# Side-chain swaps in a minibinder against a Pseudomonas inclusion body protein

The target was an inclusion body protein from Pseudomonas, possibly a single domain of it.

Target sequence: MTTENSPHHLLLIVDTRGLLEAFAQLPDDPDAPAELDPRHLCILHTRPTSEETLLLDSPALDVATGDTLLLKVIPVALLGEEMLFSHSPASEPPLDIELIEQRNLRLALPDASAPLQPESCLVDTYHWRIQCDTPGEFALTWQVMVLAQGCEPMAHLTLRLALRTNGRPQ

Starting binder: MSLLERMQELAKDLDGDDKIFLESMAFYAYHLLRQGRKEEAKEVAERVLGIVRGIKEGKIESDAKDPSFLEAMEKTLERIIEES

Here is the predicted structure of the unmutated complex.
């Protein structure tokens, strides 16, 4: 059985180190988190009908009504940092959003002193399926917490995704 | 072939967990390079290149074993290091 349409893939690669360096100059307020600056994101968008992947400057995307978007977020945490995301983002207006969490993935990570002898470790990744069935403009917001080594909270942020869902041409 | 073109070719195959992770790290290094953070870009690219070469040589277990993918990764990472 062929699927009728492949989903959009959106991959957000987070520069956690750069984010924390920039955030060190800002007050941290868990009750009024700052927005994660998109300059700390490397954003890859793969459209459903092509194999072409584009680099985006911000997490803002146009899709057609009926499209599905698979969003994956990969924090790059080279010094033991950890990023935690809310499982259910706020959506204004509401969208059908399902968390597809993959936990305990075993990855080979390099050790800088012995790059040919990497340590296998378990990591979590964050994956959401977003069903874009209603035309309109949507704002999705995740709550984000960044932990330094030793699990100390370092930053409270929000991650935003803007979606515009267009009608299909006749 | 420019570095941007190499990155775009690499991105056509965002499939498989280890492939996605390796590609994500290469794109992270590219991102650092675009921001002028050359020392950091080189450090990341060298780490990932070590993994790619270890997989090619059978020293690291990974499901990202496709020889053409590994070759493209290696050339792209070498180019990032060169431009760092």
């Amino acid at each position: 059985m062929t699927t009728e349409n492949s989903p959009h893939h959106l991959l957000l690669i987070v520069d956690t180190r750069g984010l924390l360096e920039a955030f060190a100059q800002l007050p941290d307020d868990p009750d009024a988190p700052a927005e994660l600056d998109p300059r700390h994101l490397c954003i890859l968008h793969t459209r459903p009908t092509s194999e072409e992947t584009l680099l985006l400057d911000s997490p803002a995307l146009d899709v057609a009504t009926g499209d599905t978007l698979l969003l994956k977020v990969i924090p790059v945490a080279l010094l033991g940092e950890e990023m935690l995301f809310s499982h259910s983002p706020a959506s204004e207006p509401p969208l059908d959003i399902e968390l597809i969490e993959q936990r305990n993935l075993r990855l080979a990570l390099p050790d800088a002193s012995a790059p040919l002898q990497p340590e296998s470790c378990l990591v979590d990744t964050y994956h959401w399926r977003i069903q874009c069935d209603t035309p309109g403009e949507f704002a999705l917001t995740w709550q984000v917490m960044v932990l330094a080594q030793g699990c100390e909270p370092m930053a409270h942020l929000t991650l935003r995704l803007a979606l515009r869902t267009n009608g299909r041409p006749q | 072939m420019s570095l941007l073109e190499r990155m775009q070719e690499l991105a056509k195959d965002l499939d498989g967990d280890d492939k996605i992770f390796l590609e994500s790290m290469a794109f992270y290094a590219y991102h650092l390079l675009r921001q002028g953070r050359k020392e950091e870009a080189k450090e990341v690219a060298e780490r990932v290149l070590g993994i790619v070469r270890g997989i090619k040589e059978g020293k690291i277990e990974s499901d990202a074993k496709d020889p053409s993918f590994l070759e493209a990764m290696e050339k792209t990472l070498e180019r990032i290091i060169e431009e760092s």

All structures and outcomes were computed rather than measured, with each mutant's effect inferred from a prediction of its interface.

## Around the target's proline-rich loop

The first mutant combined M25→H, Q35→R, I51→V and D63→Q. Binder M25 had rested on target V76, Q35 had hydrogen-bonded to the target's R39 backbone, I51 had met target P110, and D63 had lacked a steady partner. Predicted binding moved sharply upward, and this became the working design. H25 added target P110, V51 added A108 and P118, and Q63 reached R106, while R35 only grazed R39. The smaller valine may have let helix 3 settle against the loop, though no swap was isolated.

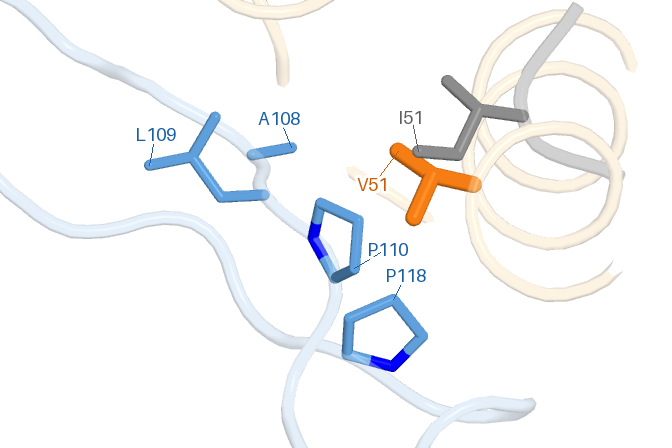
I51→V beside target A108, P110 and P118, with the old side chain gray, the new one orange and target residues blue. Dashes in these pictures mark polar contacts in a single prediction; a bond that most other predictions lack is treated as absent in the text.

## Helix 2 and the target's strands

F21→P and S24→A came next. Binder F21 had lain against target I74, L107, L109 and T125, and S24 against I13 and I74. The mutant was dropped, as it was predicted to bind far worse and had no reliable placement. Proline removes the aromatic ring and disrupts helical hydrogen bonding, making it the likelier cause.

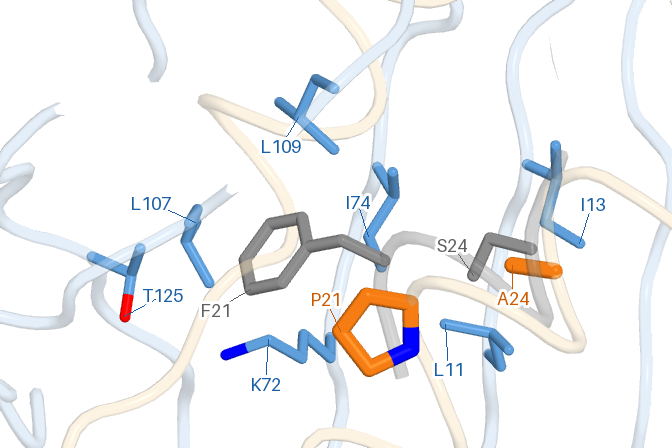
F21→P and S24→A overlaid on the earlier pose, near target I13, I74, L107 and L109.

S24→A was then paired with E23→F, at a binder position with no consistent target contact. Owing to these swaps, the modelled complex strengthened, and both joined the working design. F23 covered target L11, L44 and L54, while A24 kept the serine's partners. An aromatic ring suits that leucine patch better than a charge, and alanine favors a helix, so either could have contributed.

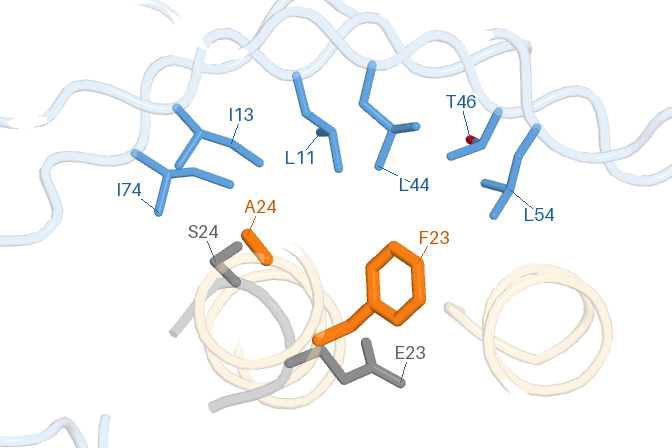
E23→F and S24→A against target L11, I13, L44, L54 and I74.

## The flanking helices and the central patch

M7→V and E43→A altered a methionine that brushed target L54 and a glutamate that formed a salt bridge with target R17. Predicted affinity was lost as a result, and neither swap was kept. V7 skimmed target L55, A43 had no partner, and binder F21 and F27 lost target L109 and L44, respectively. The missing bridge or the looser packing could have been responsible.

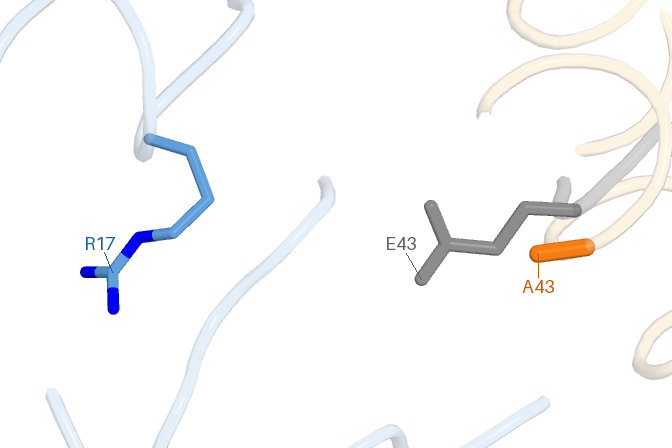
E43→A beside target R17.

Another mutant carried Q8→N, A24→M, Y28→G and E61→K. Binder Q8 had touched target L54, and A24 had touched I13 and I74. Y28 had covered target I13 and V76 and hydrogen-bonded to D15, while E61 had paired with R106 and bonded to the S120 backbone. The prediction was about level with the working design, which was retained. M24 extended to target L11, K72 and V73, whereas N8 and G28 made only glancing contact, and K61 kept just the backbone bond. The methionine may have offset the lost tyrosine.

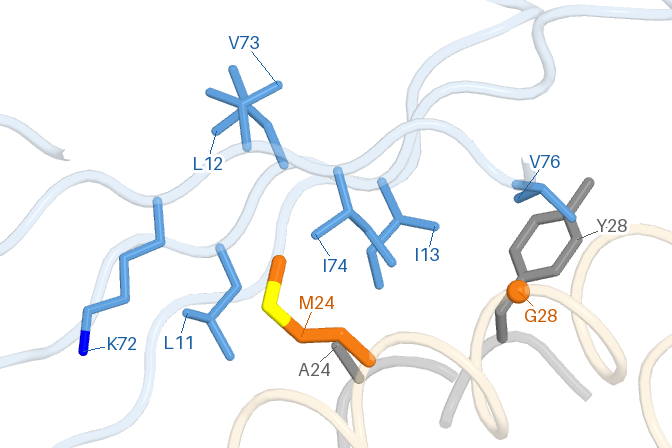
A24→M and Y28→G near target L11, I13, I74 and V76.

A24→M was also tested with L22→A, F23→W and R47→E. Binder L22 had grazed target A108, F23 and A24 had occupied the leucine and isoleucine patch, and R47 had lain on target P110 and A112. Per the model, binding fell steeply, and no dependable pose emerged. Enlarging positions 23 and 24 together, with Y28 still present, may have overfilled the interface, although the other swaps could also have mattered.

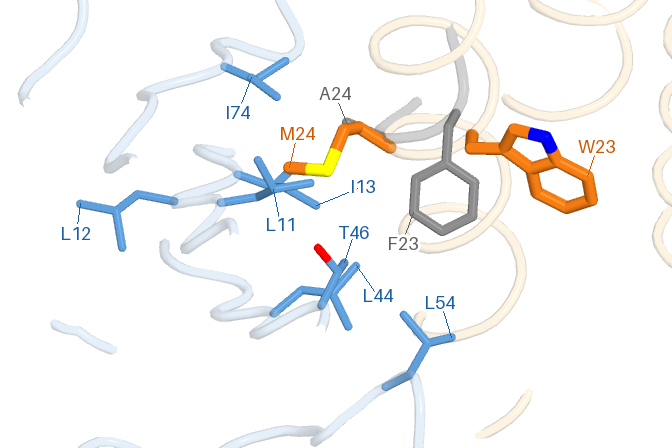
A24→M and F23→W overlaid on the earlier pose, near target L11, I13, L44 and L54.

## The start of helix 2 and the interface rim

D17→L and I20→V were combined with L22→Y and R47→K. Binder D17 had formed a salt bridge with target K72, hydrogen-bonded to Q102 and touched L105, while I20 had met H9, L11 and K72. L22 and R47 had faced the proline-rich loop. This mutant was expected to bind far worse and was discarded. The binder shifted, with L17 keeping only target L105, V20 keeping only L11, and K47 moving to L79. Y22 gained a bond to the target's A108 backbone, which apparently could not make up for the lost polar anchoring and packing.

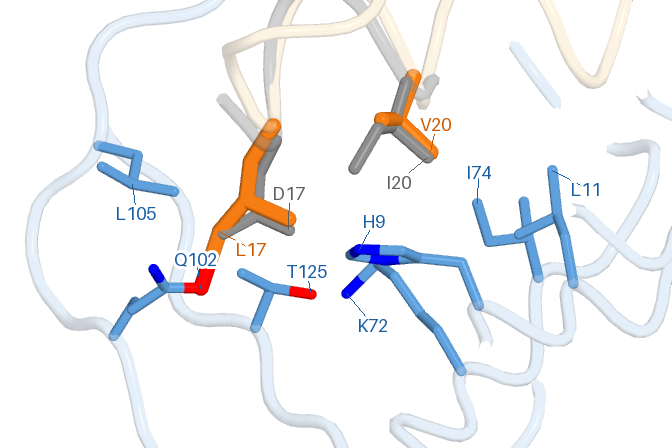
D17→L and I20→V near target H9, L11, K72, Q102 and L105.

K12→R and E43→K changed a lysine in marginal contact with target T53 and the glutamate paired with target R17. With these swaps the predicted complex weakened, so the working design stood. R12 hydrogen-bonded to the backbone of target S50 and E51, but K43 found no partner and binder D17 lost its bond to target Q102. A positive charge near the target's arginine was plausibly unfavorable.

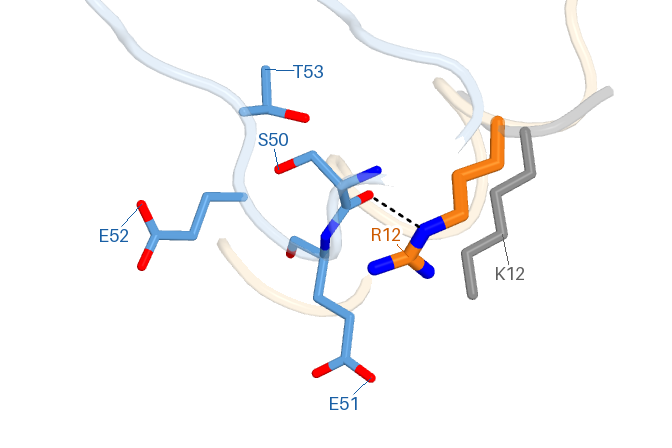
K12→R beside target S50, E51 and T53.

## Helix 2 and the binder's loops

L22→F, A24→R, R47→A and I60→F were made together. Binder A24 had sat against the two target isoleucines, L22 and R47 along the proline-rich loop, and I60 on target P118, E119 and S120. Much of the predicted affinity was lost, and the model could not place the binder with confidence. A long, charged arginine in the hydrophobic center was a likely liability, though it was not tested alone.

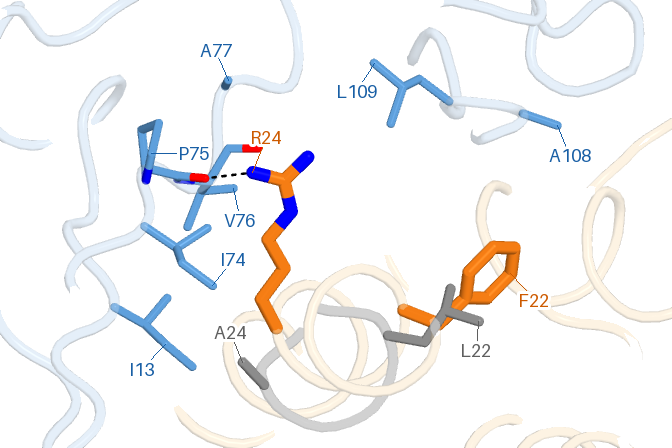
A24→R and L22→F near target I13, I74, V76 and A108.

The following mutant comprised L4→V, F23→H, Y28→K and R37→L. Binder L4 had made no steady contact and R37 had brushed target D15, while F23 had covered the leucines and Y28 had met target I13, D15 and V76. The computed result was a large regression from the working design, with the pose uncertain. Histidine and lysine probably matched these largely nonpolar surfaces poorly.

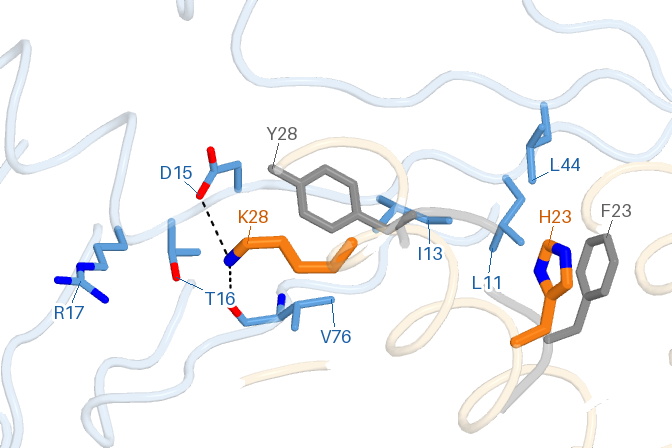
F23→H and Y28→K near target L11, I13, D15, L44 and V76.

L14→N, at a loop residue that grazed target H9, was paired with E43→K, at the salt bridge to target R17. Modelled binding moved far downward, leaving no trustworthy pose. E43→K had accompanied a smaller loss earlier, which pointed toward L14→N. Its faint target contact did not explain this, but the leucine may have supported the binder's own fold.

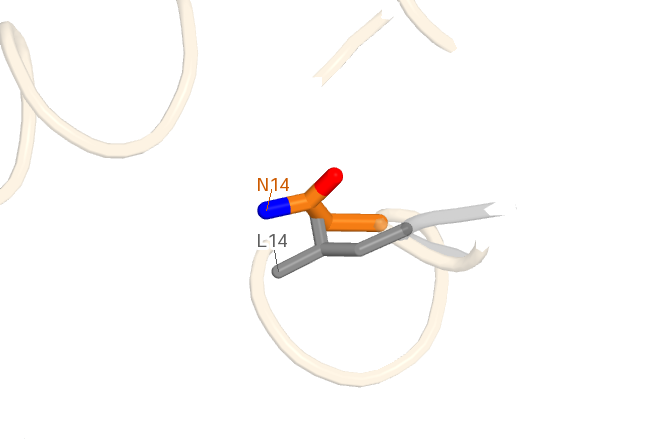
L14→N overlaid on the earlier pose, with no target residue close enough to draw.

A24→L and E61→Y replaced the alanine facing target I13 and I74 and the glutamate engaging target R106 and S120. The mutant was predicted to bind far worse, lacked a settled placement and was dropped. Since lysine had been tolerated at position 61, suspicion fell on the branched leucine, which may not have fitted where flexible methionine had fitted alongside G28.

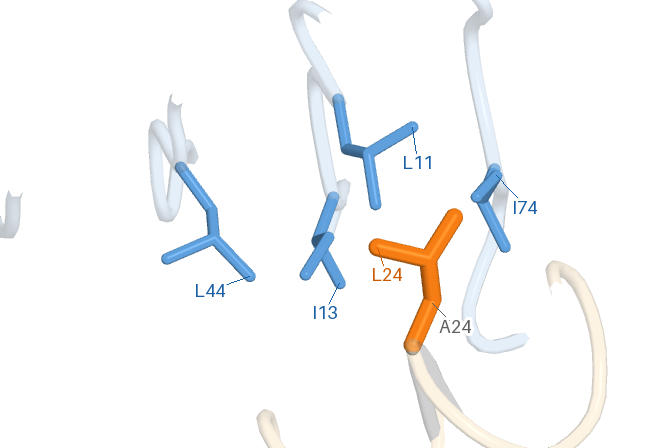
A24→L overlaid on the earlier pose, near target L11, I13, L44 and I74.

D17→N, L22→I, F27→E and Y28→N all lay on helix 2. Binder F27 had covered target C42, L44, L54 and L56, while D17, L22 and Y28 had met target K72, A108 and D15, respectively, among other contacts. The modelled complex weakened greatly, and its arrangement was uncertain. Glutamate on the hydrophobic patch was a probable cause, perhaps compounded by the loss of D17's charge.

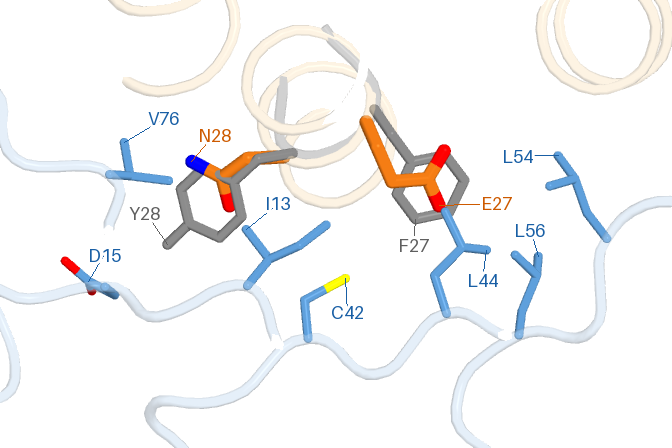
F27→E and Y28→N overlaid on the earlier pose, near target I13, D15, C42, L44, L54 and L56.

## Peripheral contacts and the central helices

Q8→S, E43→V, I60→T and E61→I changed binder residues that had contacted target L54, R17, P118 to S120, and R106, respectively. Predicted affinity was neither appreciably gained nor lost, and the swaps were not adopted. S8 and V43 had no steady partners, and T60 and I61 only skimmed the loop. Meanwhile, binder F21 gained packing on target V123 and T125, and A11 on T53. Both salt bridges thus appeared dispensable in this context, so losing E43's bridge could not by itself account for the earlier declines.

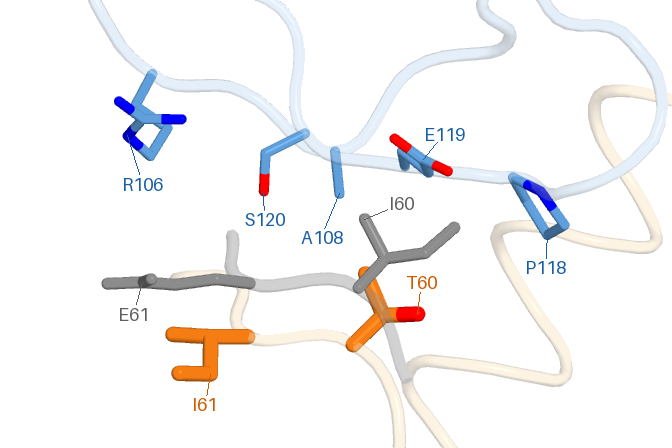
I60→T and E61→I near target R106, A108, P118 and S120.

A24→L was then combined with V51→M. Binder A24 had faced target I13 and I74, and V51 had nestled among A108, P110 and P118. The prediction fell far below the working design, with no credible pose. Both swaps added bulk at apparently snug sites, and the recurrence of A24→L implicated it without clearing V51→M.

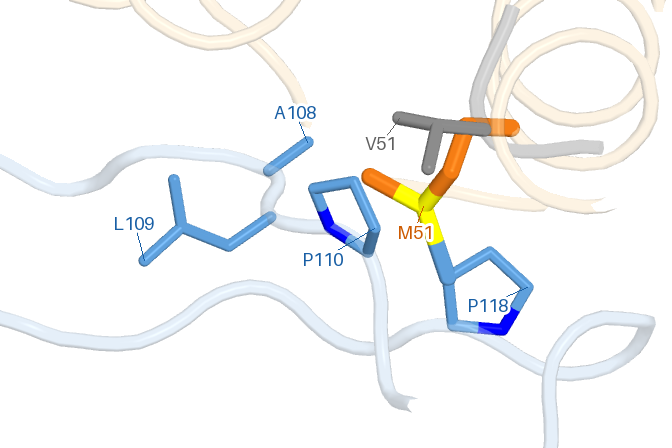
V51→M beside target A108, L109, P110 and P118.

## What the target favors

The best design was the third mutant, carrying E23→F, S24→A, M25→H, Q35→R, I51→V and D63→Q. It had a confidently modelled interface and was predicted to bind far better than the start.

Final binder: MSLLERMQELAKDLDGDDKIFLFAHAFYAYHLLRRGRKEEAKEVAERVLGVVRGIKEGKIESQAKDPSFLEAMEKTLERIIEES

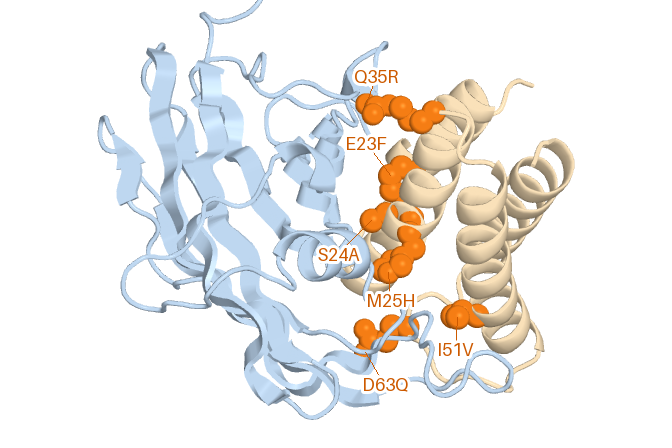
The final complex, with the target pale blue, the binder pale orange and the changed side chains as orange spheres.

The predictions favor a hydrophobic face on binder helix 2, with F21 on target I74, L107 and L109, and F23 and F27 on the leucine patch around L44 and L54. Small alanine suits binder position 24, where methionine was tolerated only in a mutant that also carried G28. Compact V51 suits the target's proline-rich loop, flanked by binder H25 and R47. Binder D17 and I20 appear worth keeping opposite target K72, as does L14 in the preceding loop, while positions 8, 60 and 61 look more permissive.

Because swaps came in groups, the cautions are inferences. The predictions disfavor proline at binder position 21, polar or charged replacements for F23 and F27, leucine or arginine at 24, and lysine at 43 opposite target R17.